# Shaping a nanobody interface against a DUF721 protein

The target is a DUF721 domain-containing protein from Lysobacter, possibly a single domain of it. The site combines a helix, neighboring strands and loops, and offers both hydrophobic and charged side chains.

Target sequence: MEEHVEWFHFTLCRDQSVGPIELRRIWMEASGTTNISVGRDHRAMLGKRAVVYSLRASPRLANLHAIEARLRFLLAQARLNSVLTVVTH

Starting nanobody sequence: EVQLVESGGGVVQPGGSLRLSCAASGFTISDYDLYWYRQAAGIERELIASISTRGSTDYVDSVKGRFTISRDNSENTMYLQMNSLRAEDTGLYYCAAEDPNRPHENFFDNPDYWGQGTLVTVSS

In silico complex, binder last:
């Protein structure tokens, strides 16, 4: 079956959140495709629970360096103070 | 027993209006983010509108300017005002609720509570 894989995830400072519609909009614009999904979950990270936003797309997603740059720009433009992680496969 | 119950769906001509309601029981909506989804035949369910606990709203581009989500915490009810309806708005409309502070794996695909849906048909 076609599955999405996580390409990026990020956390926000404690005062911030982002809703699913805006998160999807940012990810579509950064990735350049509508074949995406977004998530928010809680993960144990370095022994702490953190709210993590997950950015997922086709395993064939290309131009990851350009996508990362656009993603960082869009998050900053939205005034979302993020710590972004690039997921290696 | 926890329930979300949609009402207000029906048949309407293009350009018409409908107001959907989503009444909650067994919990209070004040601490929940609230959503409207729609599902057309043969298509995956689509998130179309959201309203946060603080009243902040957002919409997908296809409905922005035509649909308005609102909440009335005192009546424990959420609404979707749909104006300028088009044939492509036909579908089953679901309300959903999510506690933004409860840990769960995937808020886009797994809200805490779902309604059963109300059918909207836009036809000439």
């Amino acid at each position: 079956m076609e599955e999405h894989v996580e390409w990026f995830h990020f956390t926000l400072c404690r005062d911030q959140s982002v809703g699913p519609i805006e998160l999807r909009r940012i990810w579509m614009e950064a990735s350049g495709t509508t074949n995406i999904s977004v998530g928010r979950d809680h993960r144990a990270m370095l022994g702490k629970r953190a709210v993590v936003y997950s950015l997922r797309a086709s395993p064939r997603l290309a131009n990851l360096h350009a996508i990362e740059a656009r993603l960082r720009f869009l998050l900053a433009q939205a005034r979302l103070n993020s710590v972004l992680t690039v997921v290696t496969h | 027993e926890v329930q979300l119950v949609e009402s207000g769906g029906g048949v309407v001509q293009p350009g018409g209006s409908l107001r959907l309601s989503c009444a909650a029981s067994g919990f209070t909506i004040s601490d929940y983010d609230l959503y409207w989804y729609r599902q057309a035949a043969g298509i995956e369910r689509e998130l179309i509108a959201s309203i946060s606990t603080r009243g902040s709203t957002d919409y997908v581009d296809s409905v922005k300017g035509r649909f308005t989500i609102s909440r009335d915490n005192s009546e424990n009810t959420m609404y979707l005002q749909m104006n300028s309806l088009r044939a492509e708005d036909t579908g089953l409309y679901y309300c959903a609720a999510e506690d933004p502070n409860r840990p769960h794996e995937n808020f886009f695909d797994n809200p805490d509570y779902w309604g059963q849906g109300t059918l909207v048909t836009v036809s000439s």

All structures and effects on binding described here come from computation, not experiment. Numbering is sequential along each chain, not an antibody scheme. Target residues are labeled as such, and all others belong to the binder.

In the starting design, Y35, L47 and F108 gather around target P20, while D58 and Y59 meet target R25 on the same helix. CDR3 follows a target strand, where E98 and N106 engage target R40. Each design is made from and compared with the baseline, the best design so far.

## CDR2 at the helix and CDR3 along the strand

S50G is predicted to harm binding to the target. S50 in CDR2 only grazes target I21, yet with glycine the binder has no reliable placement. So slight a contact explains little, although glycine may loosen the local backbone.

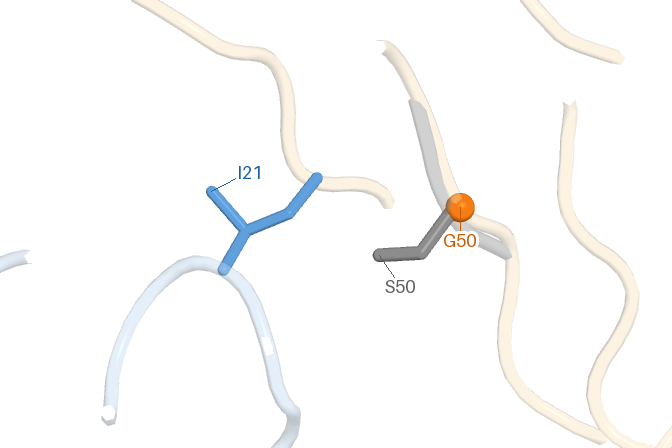
S50G beside target I21, overlaid on the earlier pose, with the old side chain in gray, the new in orange and the target in blue. Here and below, any dashes link polar atoms that lie close in one sampled model; the description keeps to bonds found in a majority of the models.

According to the prediction, the R102H variant binds about as well as the baseline. Either side chain in this CDR3 position just brushes target H42. P103 settles against target R40 and D41, and E105 no longer sits near the like charge of target D41, but these shifts bring no net gain. R102 stays.

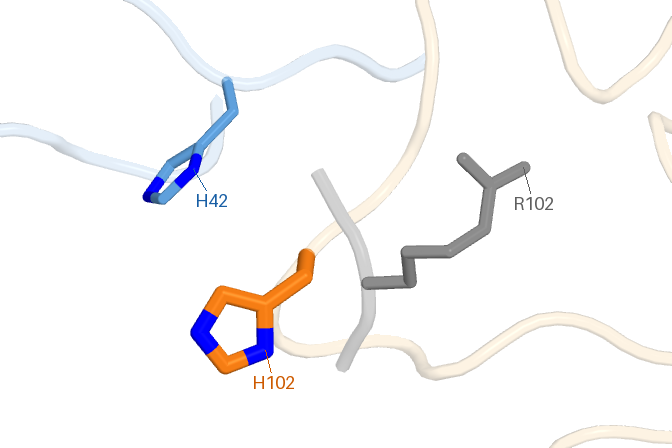
R102H beside target H42.

H104F is expected to lower affinity. Histidine makes only glancing contact with target D41, and the variant has no dependable pose. A purely hydrophobic ring may be a poor match for this polar edge of the site.

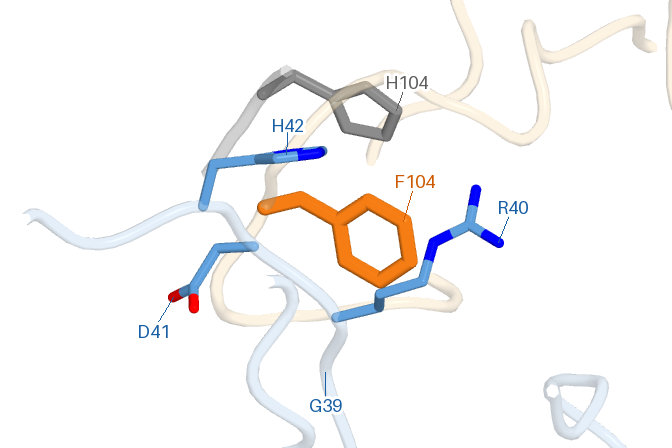
H104F overlaid on the earlier pose, with target G39, R40, D41 and H42.

The computed verdict on D58T is strongly detrimental. D58 in CDR2 rests against target I21 and forms a salt bridge with target R25, despite lying near the negative target E22. Threonine removes the charge and adds a branch near the backbone, and no convincing complex remains.

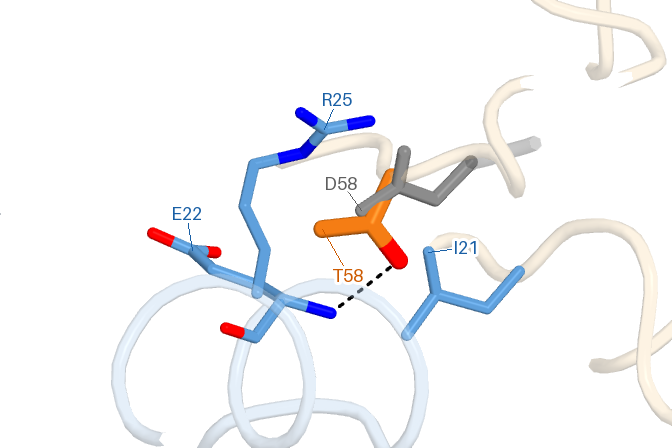
D58T with target I21, E22 and R25.

For predicted binding, D58N is very harmful. Asparagine keeps nearly the shape of the aspartate that meets target I21 and R25, but the binder still loses its defined pose. This close comparison suggests that the charged carboxylate itself matters.

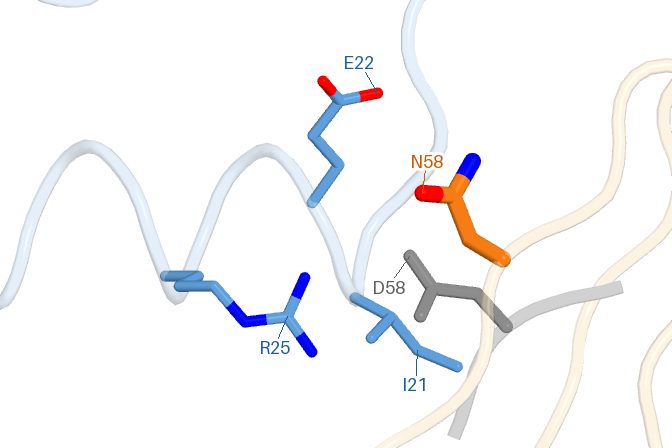
D58N with target I21, E22 and R25.

The design combining S50R and P100G is predicted to bind far worse than the baseline. The original residues lightly touch target I21 and R40, respectively, and the variant cannot be placed reliably. Arginine may crowd the helix, but the effects of the two mutations are not separated here.

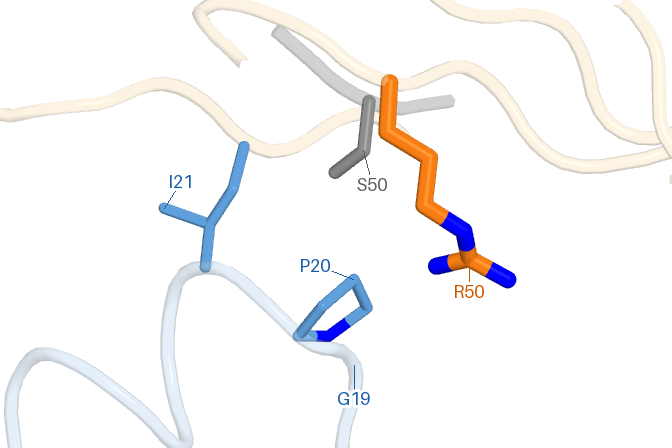
S50R with target G19, P20 and I21.

P103L is expected to leave affinity intact. Leucine lies against target H42, which proline scarcely reaches. Extra packing at this CDR3 position apparently adds little, and the mutation is not kept.

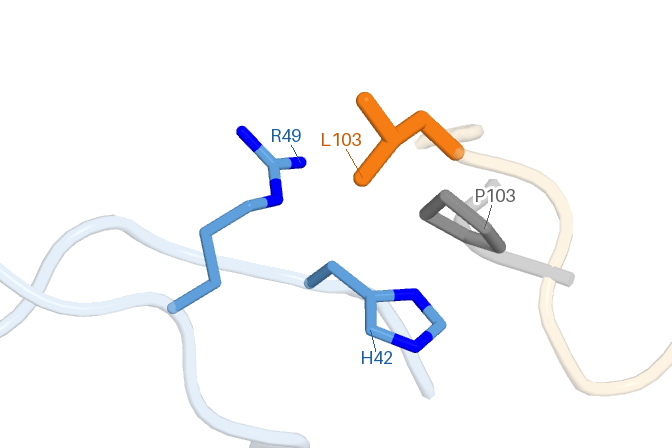
P103L with target H42 and R49.

For H104Q, the computed verdict is inconsequential. Glutamine gives up the faint contact with target D41 and finds no steady partner. Target R25 loses its salt bridge to D58 and its hydrogen bond to the Y59 backbone, but also escapes the like charge of K64. These changes may offset one another, and H104 stays.

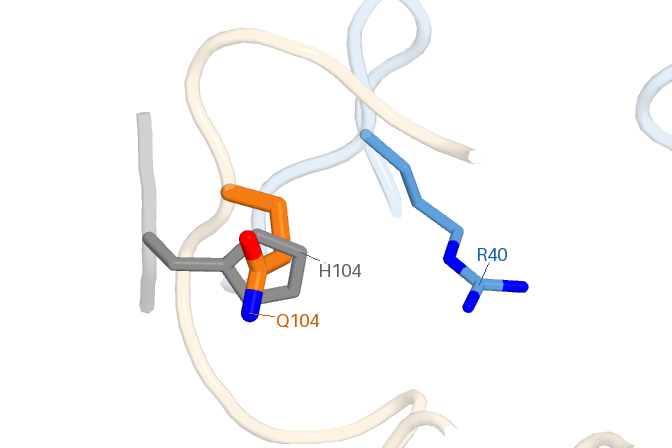
H104Q near target R40, with the old binder overlaid on the new pose.

Together, D58Y and P100E are predicted to harm binding severely. A bulky ring replaces the aspartate at target I21 and R25, a charge replaces the proline beside target R40, and no trustworthy pose results. Losing D58 is a plausible cause given the single mutations there, though P100E may contribute.

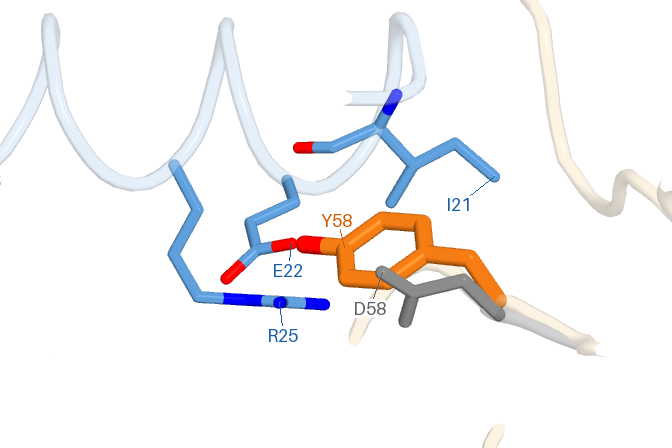
D58Y overlaid on the earlier pose, with target I21, E22 and R25.

According to the prediction, the variant with P100G and P103E binds better than the baseline. Where proline only skimmed target H42, E103 lies against target R49 and forms a salt bridge with it. G100 remains at the margin of target R40 and H42. Meanwhile, D58 loses its salt bridge to target R25 and its repulsion with target E22, gaining contact with target G19 and a hydrogen bond to the target I21 backbone.

Glycine may give the loop freedom to form the new charge pair, but neither mutation can take sole credit. Both enter the baseline.

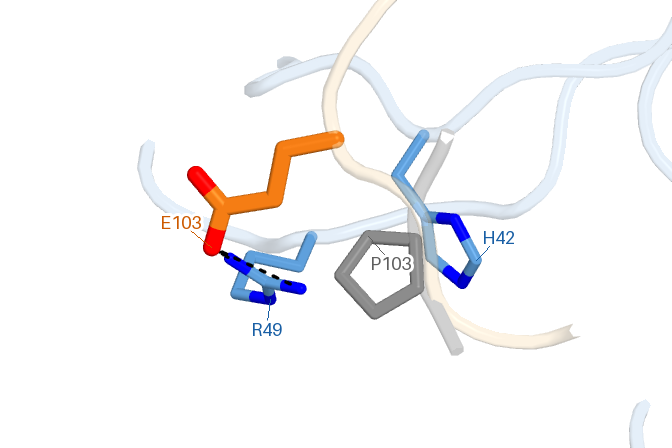
P103E with target H42 and R49.

## The helix and the hydrophobic patch beside it

D58I is expected to reduce affinity. In this baseline, D58 nestles against target G19 and I21 and hydrogen-bonds to the backbone of target I21 and E22. Isoleucine instead leans on target R25 in a different pose.

The first turn of a helix exposes backbone NH groups that suit a negatively charged acceptor. Such capping could explain why threonine, asparagine and isoleucine all fall short, even though the salt bridge to target R25 appears dispensable.

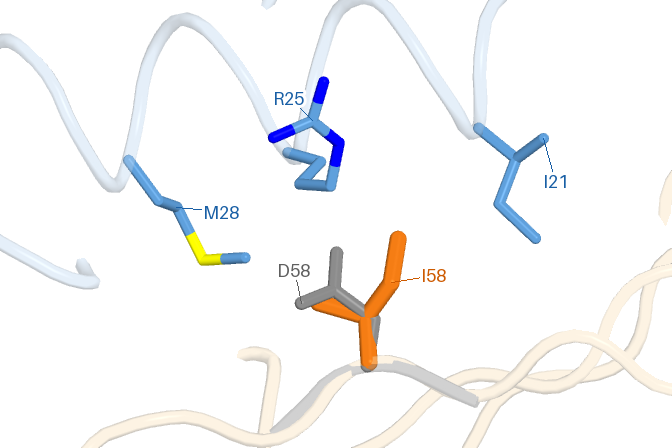
D58I with target I21, R25 and M28, with the old binder overlaid on the new pose.

The computed verdict on F108L is detrimental. The CDR3 phenylalanine spans target P20, L23, V38, R40 and Y53, whereas leucine holds no steady contact. F107 takes up target P20 and L23 and pairs with the target V38 backbone, but leaves target R56, and N106 loses its backbone bond to target R40. The smaller side chain seems unable to bridge helix and strands.

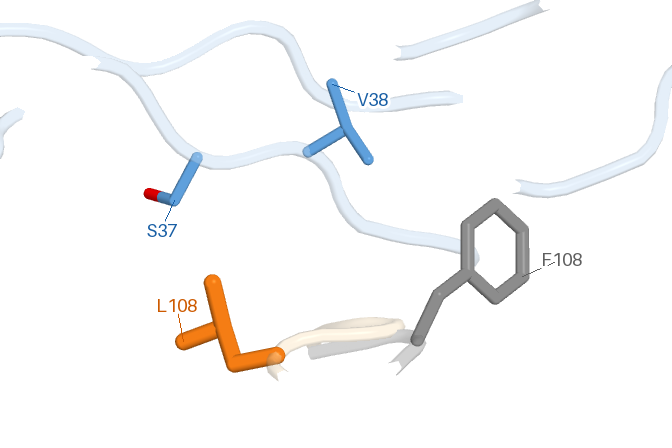
F108L with target S37 and V38, with the old binder overlaid on the new pose.

Combining R54F with F108L is predicted to be very harmful. R54 in CDR2 has no consistent target partner, while F108 covers the hydrophobic patch, and the double variant has no credible pose. The drop exceeds that of F108L alone, suggesting an added cost from R54F that its contacts do not explain.

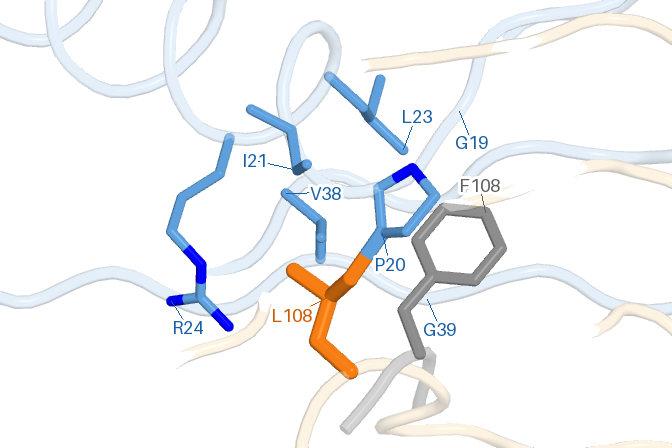
F108L in the double variant, with target residues including P20, I21, L23 and V38.

## CDR3 and the strand edge

The H104E variant is predicted to bind much like the baseline. Histidine grazes target R40 and D41, and glutamate grazes only the latter. This peripheral position seems to accept polar replacements more readily than phenylalanine. H104 is retained.

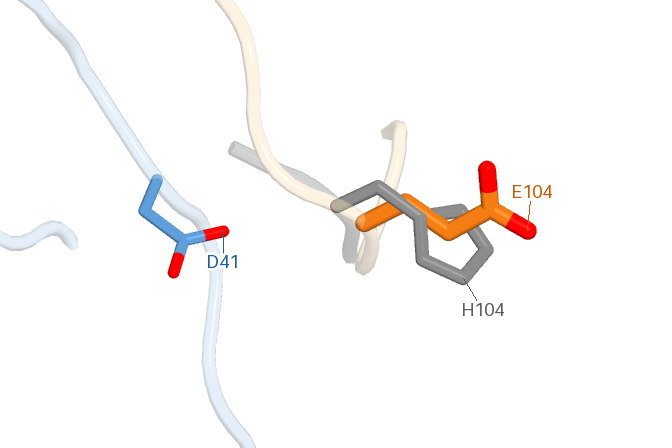
H104E beside target D41.

R102H, now alongside G100 and E103, is expected to lower affinity. Histidine keeps the light touch on target H42 and adds one on target R40, while D58 loses contact with target G19. These small changes do not clearly explain the loss. The same mutation is neutral in the starting design, so its effect appears to depend on the surrounding loop.

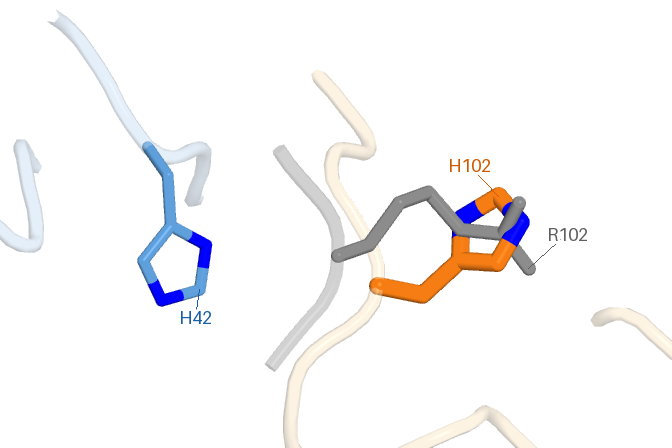
R102H with target H42.

For E105S, the computed verdict is beneficial. Glutamate forms a salt bridge with target R56 but also presses against the negative target D41. Serine instead sits against target R40, and their backbones share a hydrogen bond that replaces the one from N106. F107 leaves target R56 for target P20, G39 and R40, while F108 releases target R40.

A small, neutral residue probably relieves repulsion and lets the loop fit the strand better, which can outweigh a salt bridge. S105 joins the baseline.

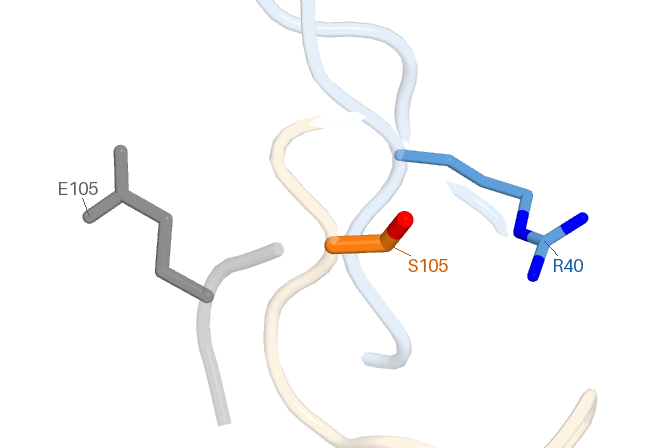
E105S beside target R40, with the old binder overlaid on the new pose.

For modelled binding, G100L is harmful. Its backbone hydrogen bond to target H42 survives, Y35 and E98 gain polar contacts with target R40, and D58 regains its salt bridge to target R25. However, D58 loses its hold on target G19 and the target I21 backbone, and E103 loses its backbone pairing with target H42. Leucine may shift the binder away from backbone contacts worth more than those gained.

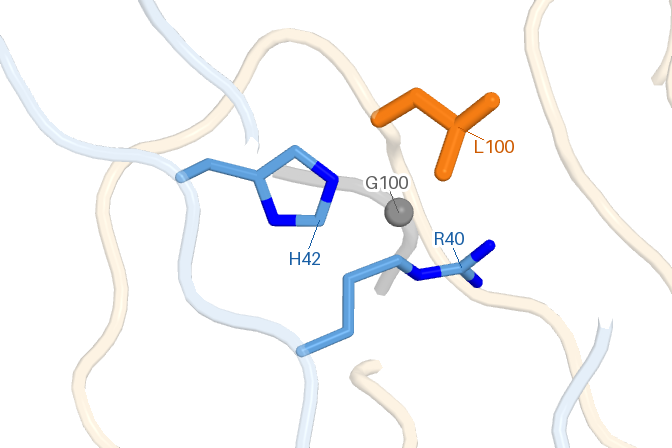
G100L with target R40 and H42.

## CDR1, CDR2 and the loop before the helix

According to the prediction, the D33W variant binds about as well as the baseline. This CDR1 position trades a salt bridge with target R40 for packing across target V18, G19, P20 and R40. R54 also pairs with target D15 and the G100 backbone bonds to target R40, while F107 loses target G39. The exchange appears roughly even, and D33 stays.

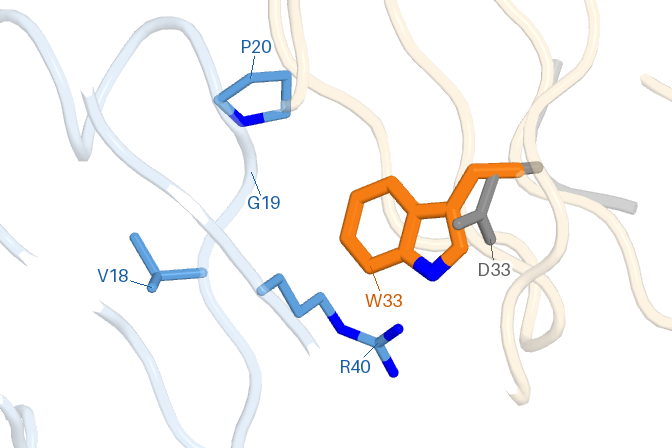
D33W with target V18, G19, P20 and R40.

S52N is expected to raise affinity. Serine has no steady partner, whereas the longer asparagine reaches from CDR2 to hydrogen-bond with target S17. F107 also gains a backbone pairing with target V38, and F108 contacts target I21. The added polar contact may help seat the wider interface, and N52 is kept.

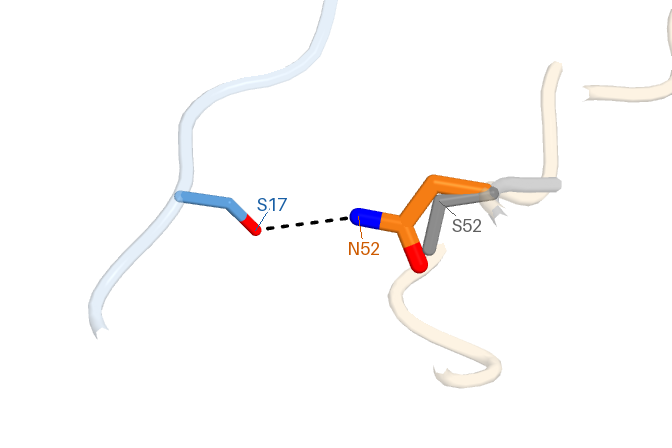
S52N beside target S17.

## The whole interface

The best design carries S52N, P100G, P103E and E105S. It is predicted to bind far better than the start, with a confidently modelled interface.

Final nanobody sequence: EVQLVESGGGVVQPGGSLRLSCAASGFTISDYDLYWYRQAAGIERELIASINTRGSTDYVDSVKGRFTISRDNSENTMYLQMNSLRAEDTGLYYCAAEDGNREHSNFFDNPDYWGQGTLVTVSS

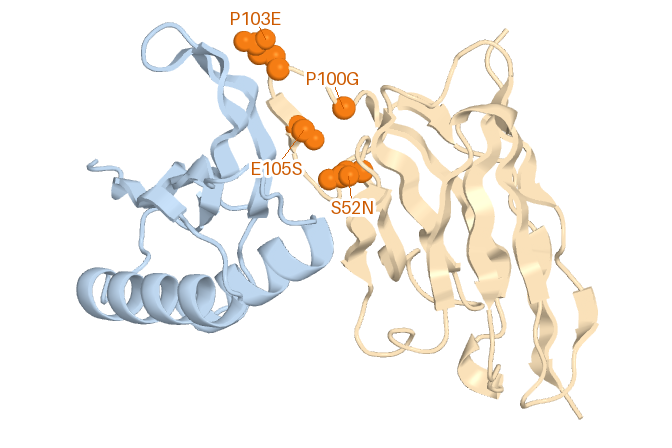
The final complex, with the target in pale blue, the binder in pale orange and side chains that differ from the start as orange spheres.

At the helix, the predictions favor aspartate at binder position 58, bonded to the backbone of target I21 and E22. Beside it they favor broad hydrophobic cover: L47 meets target P20 and I21, and the aromatic F107 and F108 reach from target P20 to V38. Of these three, only F108 is tested by mutation.

Along the strand, they favor a CDR3 that pairs backbone to backbone with target V38, R40 and H42. That loop has a small, neutral residue at 105 and combines glycine at 100 with glutamate at 103, facing target R49. Around this core, N52 supplies a hydrogen bond to target S17 and D33 pairs with target R40, although tryptophan serves about as well at 33.

The predictions argue against replacing D58, shrinking F108 to leucine, or introducing glycine at 50, leucine at 100, phenylalanine at 104 or, in the reshaped loop, histidine at 102. Added packing or salt bridges do not reliably help, especially when they come at the expense of bonds to the target's backbone.